The target is a bacterial STAS domain-containing protein.

Target sequence: MSTESIPVTVNGKVAIVTAPSYVNEKSAEAISEECSGLITDGVSLILIDMKECRMVNSVGVAIIIEIIEVLDEQGGSLGFCSLSETIAKTFQIMGLKELAGMYSDQEEALAALAAA

Starting nanobody, numbered sequentially along the chain: QVQLQESGGGTVQPGGSLKLSCSAAPEYRSRLVIVGWFRQAPGQEREFVAGILWKSGITYYADSVKGRFTISRDNAMNAVYLQMNSVKAEDTAVYYCAALLLPRDPDSNYLNFYWGQGTQVTVSS

Folding the sequences together gives this model.
């Protein structure tokens, strides 16, 4: 049995959510629950830190897309940072770069999102 | 295997217009997550052009085509269109329809991203 812990930290106006090694239905639902709570609390800028993430599947991506849609509807935005080369290329091929920011690391992401 | 059928490719003059179509069989409708258009010029990697998030209908575009290309869908036909206006020489490429689908088995480890066969668009005088 794995413990589904989705670390969340806040830096200024940005909430940072750390994705697990495999983003699938279960883990993406856990991420979505954290994001929903943050959005309810008035957070409009969410950064998903992908530094530990090695793999994503279709259901996981679909749930992340739903989070992007909710944030966009609320006037906020979603970003990703620290994507592996493989996942970054996959997200770029899917066109997700046009829906969410993609940054090399948290520092770059926070600077970009703070300036917005 | 999912079959996506593109049509509408051909030769068009610079500044002209062309409309591409892509269709998927009706049984895939409830599984569609993203449907989009991609392109690949000789010697280059395949790049994103335009996409539509199937559930919400939100459309999104690569910067290189914003304001010139429009993606749309026909809900009744499971069809997606790419209206290409003000075309440029650099738009010459094979255009692929592609889709991300939910798997039949929700425990699937696969990324269910499927491509059509491609249709050639050539912009020349």
């Amino acid at each position: 049995m794995s413990t589904e812990s989705i670390p969340v930290t806040v830096n200024g106006k940005v909430a940072i959510v750390t994705a697990p090694s495999y983003v699938n239905e279960k883990s993406a639902e856990a991420i979505s629950e954290e994001c929903s709570g943050l959005i309810t609390d008035g957070v409009s800028l969410i950064l998903i830190d992908m530094k530990e993430c090695r793999m994503v599947n279709s259901v996981g991506v679909a749930i992340i897309i739903e989070i992007i849609e909710v944030l966009d509807e609320q006037g906020g935005s979603l970003g990703f940072c620290s994507l592996s080369e493989t996942i970054a290329k996959t997200f770029q091929i899917m066109g997700l770069k046009e829906l969410a920011g993609m940054y090399s690391d948290q520092e770059e992401a926070l600077a970009a999102l703070a300036a917005a | 295997q999912v079959q996506l059928q593109e049509s509408g490719g051909g030769t068009v003059q610079p500044g002209g217009s062309l409309k591409l179509s892509c269709s998927a069989a009706p049984e895939y409708r409830s599984r569609l997550v993203i449907v989009g258009w991609f392109r690949q010029a000789p010697g280059q990697e395949r790049e994103f052009v335009a996409g539509i998030l199937w559930k919400s209908g939100i459309t999104y575009y690569a910067d290189s085509v914003k304001g010139r290309f429009t993606i749309s869908r026909d809900n009744a036909m499971n069809a997606v269109y790419l209206q290409m206006n003000s075309v440029k020489a650099e738009d010459t490429a094979v255009y692929y329809c592609a889709a991300l689908l939910l798997p039949r088995d929700p425990d699937s480890n696969y990324l269910n991203f499927y491509w059509g066969q491609g249709t050639q668009v050539t912009v020349s005088s």

All structures and binding effects here are computed estimates that only experiments could confirm.

The first mutant is p.Ser56Arg/p.Ile58Leu, in CDR2. Ser56 hydrogen-bonds to target Glu69, while Ile58 only grazes Glu69 and Asp72. The pair probably makes no real difference to binding. Arg56 forms salt bridges with target Glu66 and Glu73, and Leu58 settles against Glu69 and Asp72. Exposed salt bridges often barely repay the cost of shedding water, which may be why. The starting design remains the incumbent.

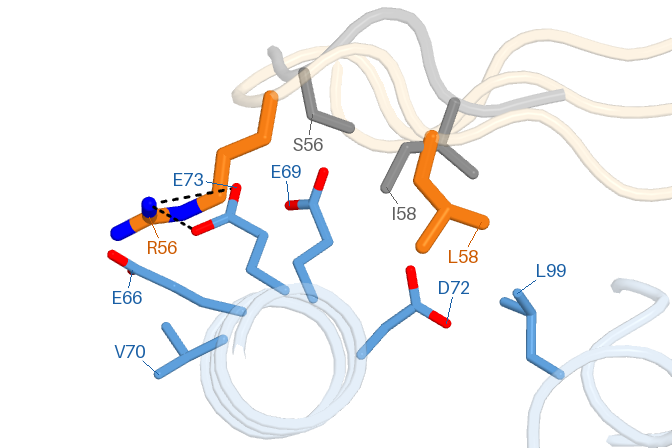
Binder substitutions p.Ser56Arg/p.Ile58Leu near target Glu66, Glu69, Asp72 and Glu73, with old side chains gray, new ones orange and target residues blue. The close-ups each come from a single predicted structure, whose polar contacts are dashed; only those that persist from model to model count as bonds in the text.

Next is p.Ile34Leu/p.Leu102Lys/p.Leu111Ala. On the target, Ile34 touches Ile65, Leu102 touches Val59, and Leu111 touches Asn57 and Met94. This binder is predicted to underperform the incumbent. The pose shifts, and although Lys102 still reaches Val59, Leu34 and Ala111 merely brush Met94. Thinner hydrophobic packing is a plausible cause.

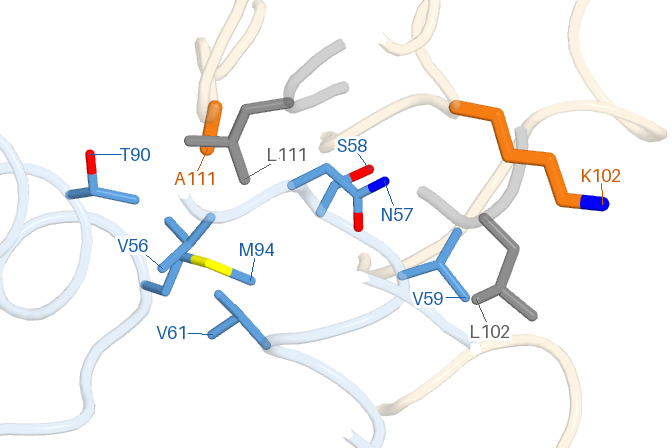
Substitutions p.Leu111Ala/p.Leu102Lys near target Asn57, Val59 and Met94.

In p.Ser56Tyr/p.Leu100Arg, the binder swaps the serine at target Glu69 and a CDR3 leucine lying on target Ser58, Val61 and Met94. Basically, this pushes predicted binding far downward. No reliable pose emerges, so there are no new contacts to read. I suspect the charge pushed into a largely nonpolar site, though the tyrosine could contribute.

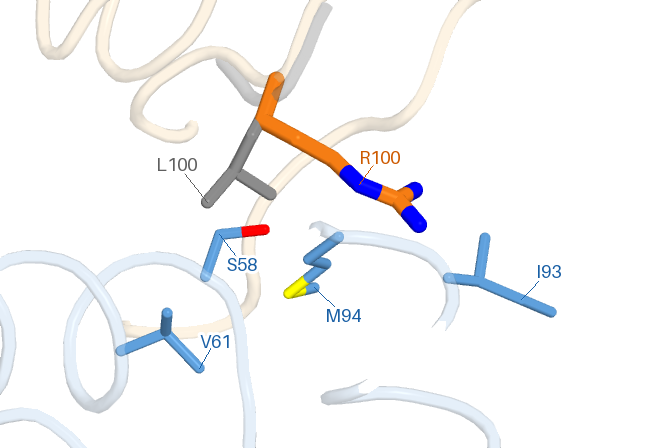
Substitution p.Leu100Arg, overlaid on the earlier pose, near target Ser58, Val61 and Met94.

The mutant p.Ser56Arg/p.Ile58Leu/p.Leu111Ile repeats the CDR2 pair beside target Glu69 and also changes the leucine on target Asn57 and Met94. Introduced into the binder, these give an improved predicted affinity. The Arg56 salt bridges return, and Ile111 adds target Val56 and Thr90 to the leucine's contacts. Since the pair alone was neutral, Ile111 makes the difference in this background, perhaps because its branching fits the surface better. All three carry forward in the new incumbent.

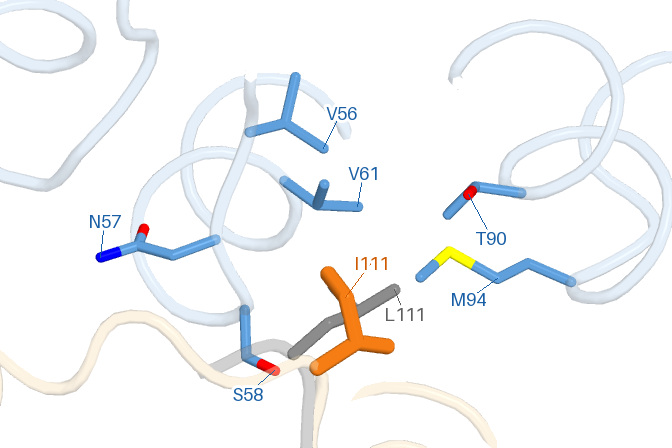
Substitution p.Leu111Ile near target Val56, Asn57, Thr90 and Met94.

Then comes p.Leu53Tyr/p.Leu100Pro/p.Phe113Leu. Leu53 lies against target Ile65, Glu69 and Leu99, Leu100 against Met94, and Phe113 against Ile93 and Met94. The combination probably impairs binding severely. The nanobody repositions, with Tyr53 now on target Ala62, Pro100 on Ser58 and Met94, and Leu113 on Ile93 alone. Tyrosine may be too bulky for the old site, and proline may distort CDR3.

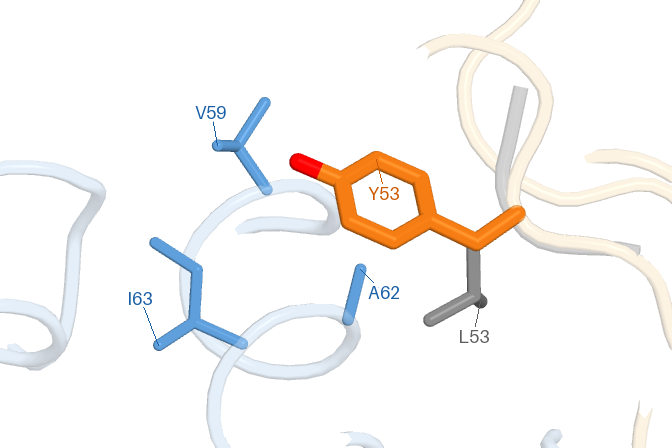
Substitution p.Leu53Tyr, with the old binder overlaid on the new pose, near target Val59, Ala62 and Ile63.

With p.Tyr60Asn/p.Pro103Tyr/p.Phe113Trp, Phe113 changes again. So do Pro103, which rests on target Val59, and Tyr60, which covers target Gly95, Glu98 and Leu99 and hydrogen-bonds to the Met94 backbone. This binder is predicted to fall far short of the incumbent. Asn60 finds the Gly95 backbone but packs only against Leu99. Tyr103 trades Val59 for a backbone hydrogen bond with target Ser58, and Trp113 keeps the phenylalanine's partners. The new hydrogen bonds apparently cannot replace the lost packing.

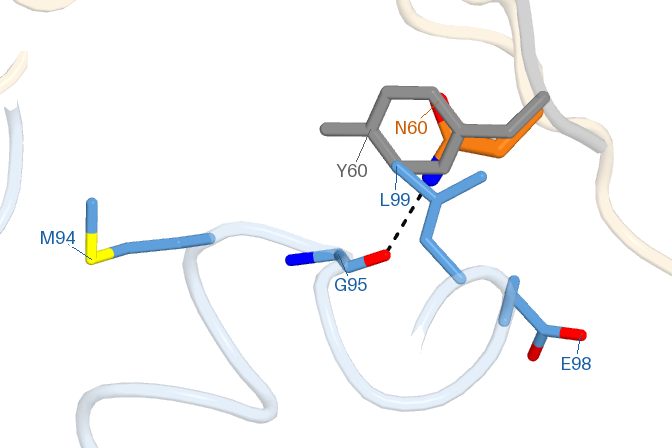
Substitution p.Tyr60Asn near target Met94, Gly95, Glu98 and Leu99.

Now take p.Leu58Arg/p.Leu102Tyr/p.Asn112Gly. Binder Leu58 touches target Glu69 and Asp72, Leu102 touches Val59, and Asn112 hydrogen-bonds to target Ser58 through both backbone and side chain. The set sends predicted binding downward. Arg58 gains a salt bridge with Asp72, but neither Tyr102 nor Gly112 holds a stable contact, and binder Arg56 loses its bridge to Glu66. Those losses likely outweigh the new charge pair.

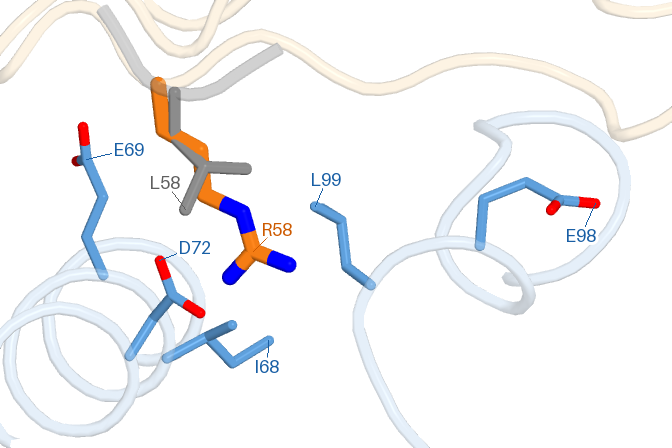
Substitution p.Leu58Arg near target Glu69, Asp72 and Leu99.

The mutant p.Leu100Phe/p.Ser108Asp/p.Asn109Asp stays within CDR3. In the incumbent, Leu100 packs only against target Met94, Ser108 makes a backbone hydrogen bond with Asn57, and Asn109 hydrogen-bonds to Tyr22. Together, the substitutions give a higher predicted affinity. Phe100 spans target Ser58, Val61, Ile65 and Met94, Asp108 keeps the backbone bond, and Asp109 makes only glancing contact. The ring filling a nonpolar site is the likeliest explanation, though it is not tested alone. This becomes the incumbent, even though binder Tyr60 loses its hydrogen bond to Met94.

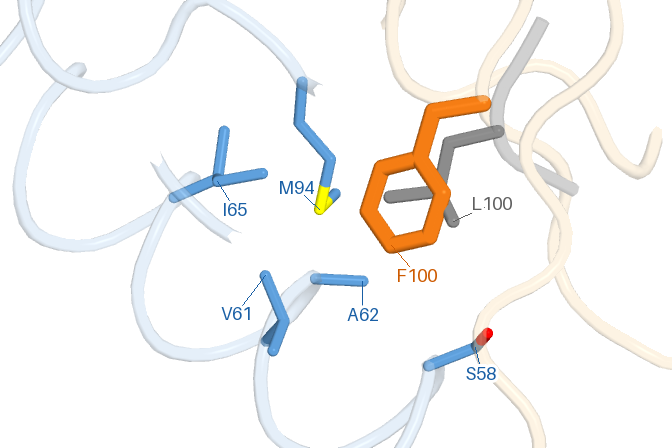
Substitution p.Leu100Phe near target Ser58, Val61, Ala62, Ile65 and Met94.

In p.Phe100Met/p.Leu102Asn/p.Asp109Ser, that ring is replaced along with the leucine on target Val59 and the aspartate skimming target Tyr22. This probably weakens binding greatly. The pose moves, Met100 keeps only target Ser58 and Met94, and Asn102 hardly reaches Val59. Ser109 does pack against target Tyr22 and Met55, but that seems poor compensation for the lost hydrophobic contact.

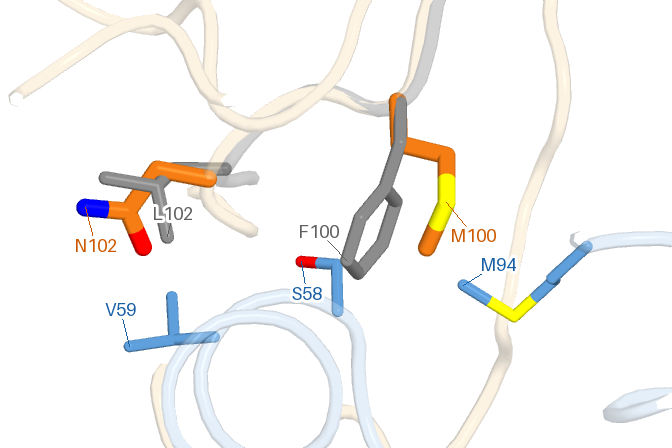
Substitutions p.Phe100Met/p.Leu102Asn, with the old binder overlaid on the new pose, near target Ser58, Val59 and Met94.

Next, consider p.Lys55Thr/p.Arg56Ile/p.Pro103Phe. Lys55 pairs with target Glu66, Arg56 with Glu66 and Glu73, and Pro103 sits on target Ser58 and Val59. The resulting binder is expected to trail the incumbent badly. Thr55 and Ile56 cannot form salt bridges, Phe103 has no lasting contact, and the CDR2 backbone loses its hydrogen bonds to target Glu69. Removing both positive charges beside an acidic helix face may be costly, even though adding Arg56 earlier brought no evident gain.

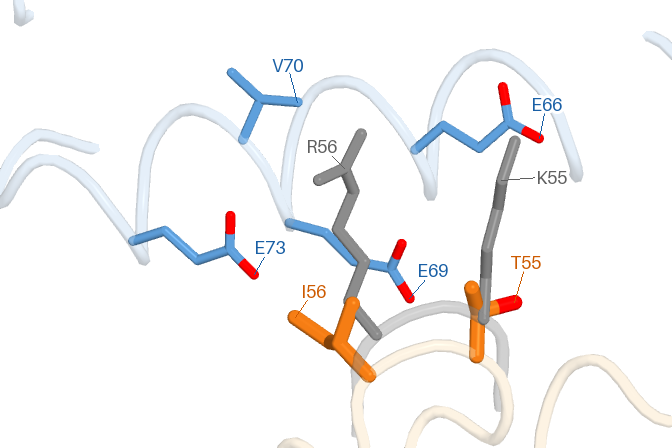
Substitutions p.Arg56Ile/p.Lys55Thr near target Glu66, Glu69 and Glu73.

The pair p.Leu53Val/p.Asp108Glu alters the leucine on target Ile65, Glu69 and Leu99 and the aspartate whose backbone bonds to target Asn57. Basically, it pushes predicted binding upward. Both new residues keep the same partners, while binder Leu58 gains target Leu99 and binder Ile34 loses Ile65. The smaller valine might let CDR2 settle closer, but the contacts do not really explain the gain. Both substitutions join the incumbent.

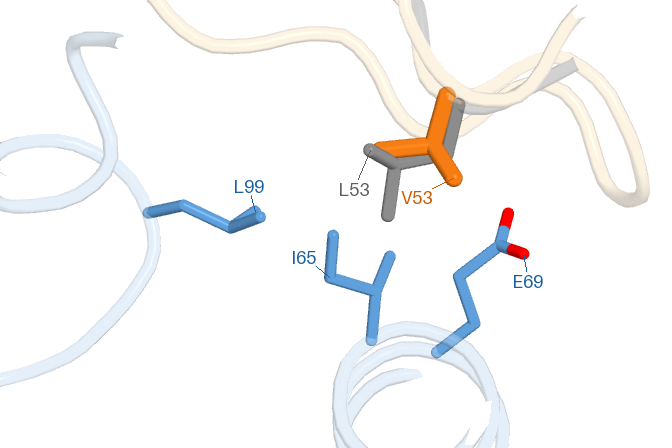
Substitution p.Leu53Val near target Ile65, Glu69 and Leu99.

With p.Arg56Ser/p.Phe100Leu, two positions revert to their starting residues. Arg56 bridges target Glu66 and Glu73, and Phe100 now covers target Ser58, Val61, Ala62, Ile65 and Met94. The reversions give a sharply reduced predicted affinity. Ser56 offers just a hydrogen bond to Glu69, and Leu100 reaches only Met94. Given the neutral first mutant, I suspect the missing ring most, but the two effects are not separated.

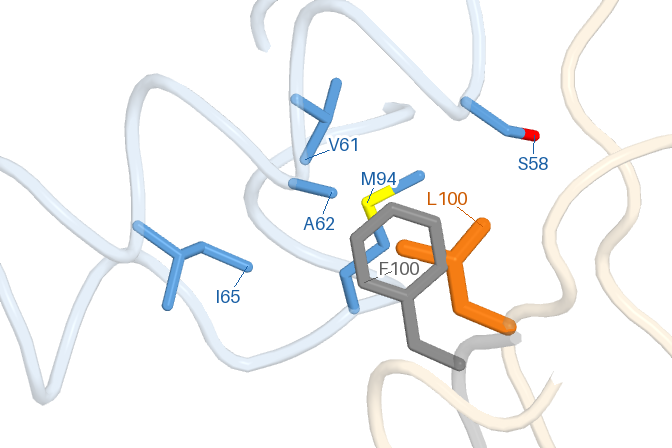
Substitution p.Phe100Leu near target Ser58, Val61, Ala62, Ile65 and Met94.

The mutant p.Val33Pro/p.Leu58Ile/p.Phe100Ser changes the same ring, plus Val33 on target Ala62 and binder Leu58 on target Glu69, Asp72 and Leu99. It probably does heavy damage to binding. In a shifted pose, Pro33 moves to target Val59, Ile58 lies on Glu66 and Glu69, and Ser100 scarcely meets target Ser58. Serine is presumably too small and polar to anchor the loop there.

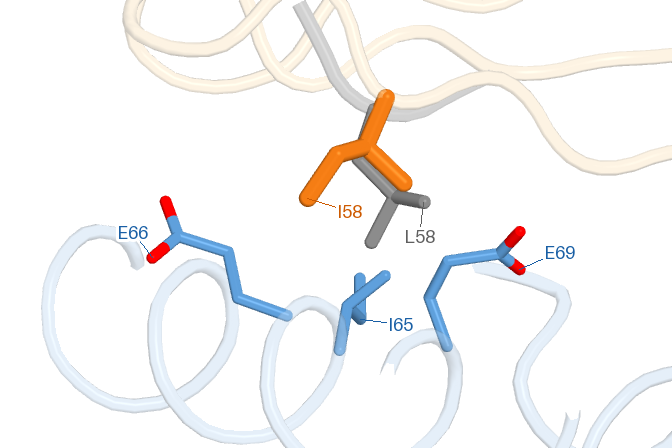
Substitution p.Leu58Ile, with the old binder overlaid on the new pose, near target Ile65, Glu66 and Glu69.

In p.Val33His/p.Leu102Phe/p.Pro103Phe, aromatic rings replace the valine on target Ala62, the leucine on Val59 and the proline on Ser58 and Val59. This binder is predicted to underperform the incumbent by a wide margin. His33 adds target Ser58 and Phe102 adds Ala62, but Phe103 makes almost no contact, and binder Phe38 comes off target Met94 and Gly95. Extra bulk at this edge may disturb the seating elsewhere.

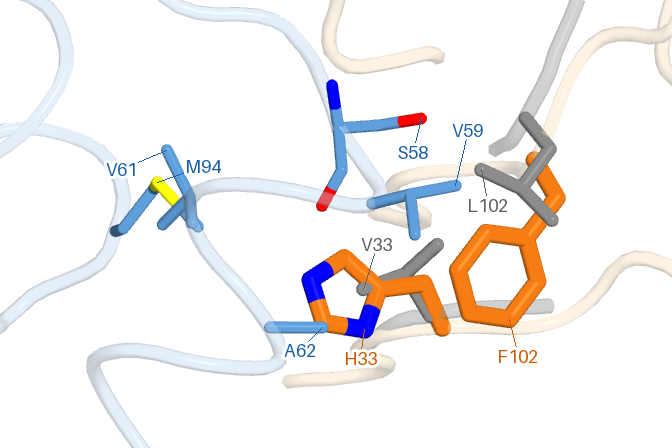
Substitutions p.Val33His/p.Leu102Phe, with the old binder overlaid on the new pose, near target Ser58, Val59 and Ala62.

Then there is p.Tyr60Asp/p.Phe100Lys. Tyr60 rests on target Glu98 and Leu99, and Phe100 occupies the site around Val61, Ile65 and Met94. The pair drives predicted binding steeply downward, and no dependable pose is found. Chemistry suggests two problems: aspartate would sit near the like-charged Glu98, and lysine would bury a charge among nonpolar side chains.

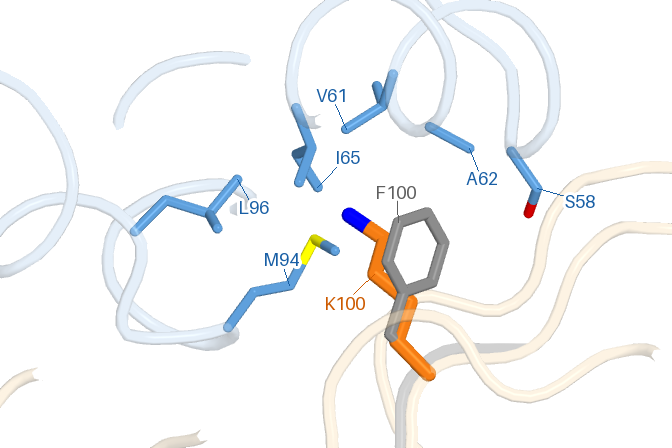
Substitution p.Phe100Lys, overlaid on the earlier pose, near target Val61, Ile65, Met94 and Leu96.

The mutant p.Tyr60Leu/p.Asp109Leu replaces the same tyrosine and the aspartate loosely touching target Tyr22, Met55, Val56 and Asn57. In the binder, these leave predicted affinity badly compromised. Leu60 still contacts target Glu98 and Leu99, and Leu109 packs against Tyr22, while binder Phe38 loses Met94 and Gly95. The modest contact changes do not fully account for so large a drop.

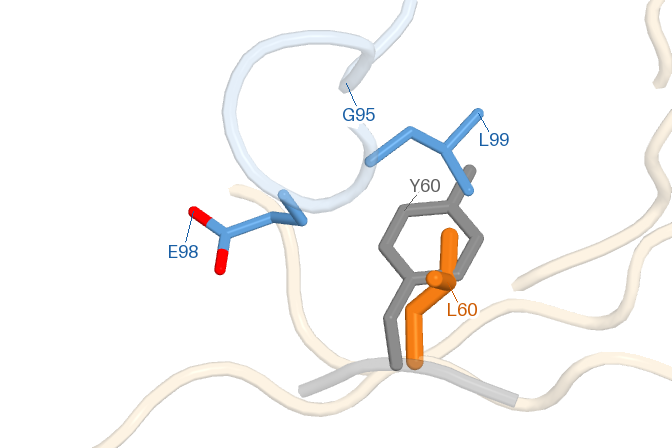
Substitution p.Tyr60Leu near target Gly95, Glu98 and Leu99.

In p.Tyr60Val/p.Ile111Lys, the tyrosine on target Glu98 and Leu99 changes together with the isoleucine on target Asn57 and Met94. This probably impairs binding markedly. Val60 reaches only Leu99, Lys111 makes no consistent contact, and binder Phe38 and Phe48 both come away from target Gly95. The likely trouble is lost cover around Met94 and its neighbors.

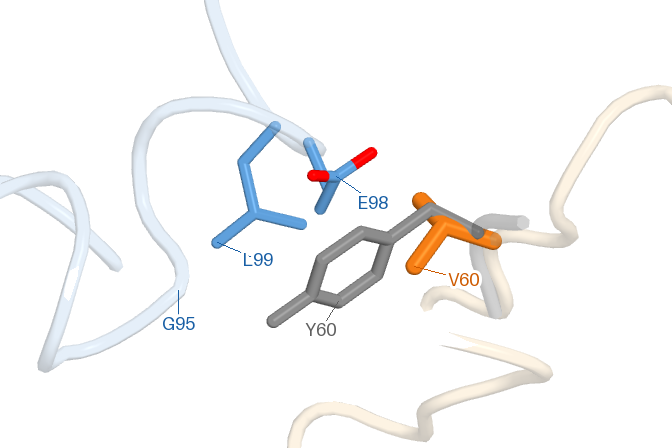
Substitution p.Tyr60Val near target Gly95, Glu98 and Leu99.

The best design overall is therefore the incumbent left by p.Leu53Val/p.Asp108Glu. Relative to the start it carries p.Leu53Val/p.Ser56Arg/p.Ile58Leu/p.Leu100Phe/p.Ser108Glu/p.Asn109Asp/p.Leu111Ile, and it is predicted to bind far better, with a confidently modelled interface.

Final sequence: QVQLQESGGGTVQPGGSLKLSCSAAPEYRSRLVIVGWFRQAPGQEREFVAGIVWKRGLTYYADSVKGRFTISRDNAMNAVYLQMNSVKAEDTAVYYCAAFLLPRDPDEDYINFYWGQGTQVTVSS

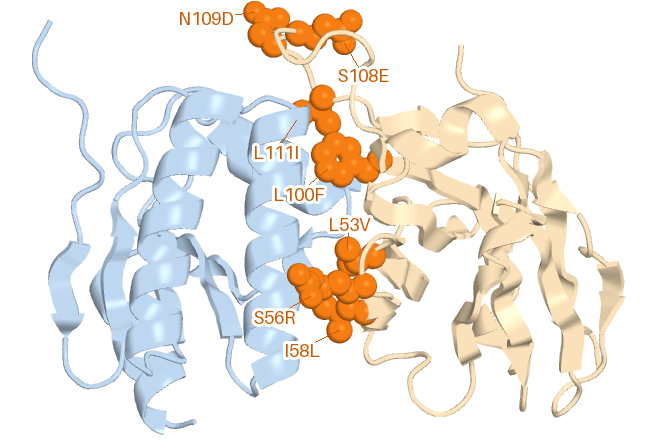
The final complex, with the target pale blue, the binder pale orange and side chains that differ from the start as orange spheres.

For this target, the predictions favor well-fitted hydrophobic cover of Val61, Ala62, Ile65 and Met94. The binder supplies it best with phenylalanine at 100 and isoleucine at 111, backed by Phe38 and Phe113. They also favor a compact aliphatic residue at binder position 53, tyrosine at 60 against target Glu98 and Leu99, and Leu102 and Pro103 over target Val59.

Around that core, the preferred design faces target Glu66 and Glu73 with Lys55 and Arg56, and lays Leu58 along Glu69 and Asp72. It also keeps the CDR3 hydrogen bonds to target Asn57 and Ser58, including those from Asn112. Added salt bridges alone bring no predicted gain.

The things to avoid in the binder are charged or smaller residues at 100 and 111, replacing Tyr60, aromatic rings at 53, 102 or 103, and stripping the positive charge from CDR2. These substitutions were all tried in combinations, so each warning is an inference from the pattern.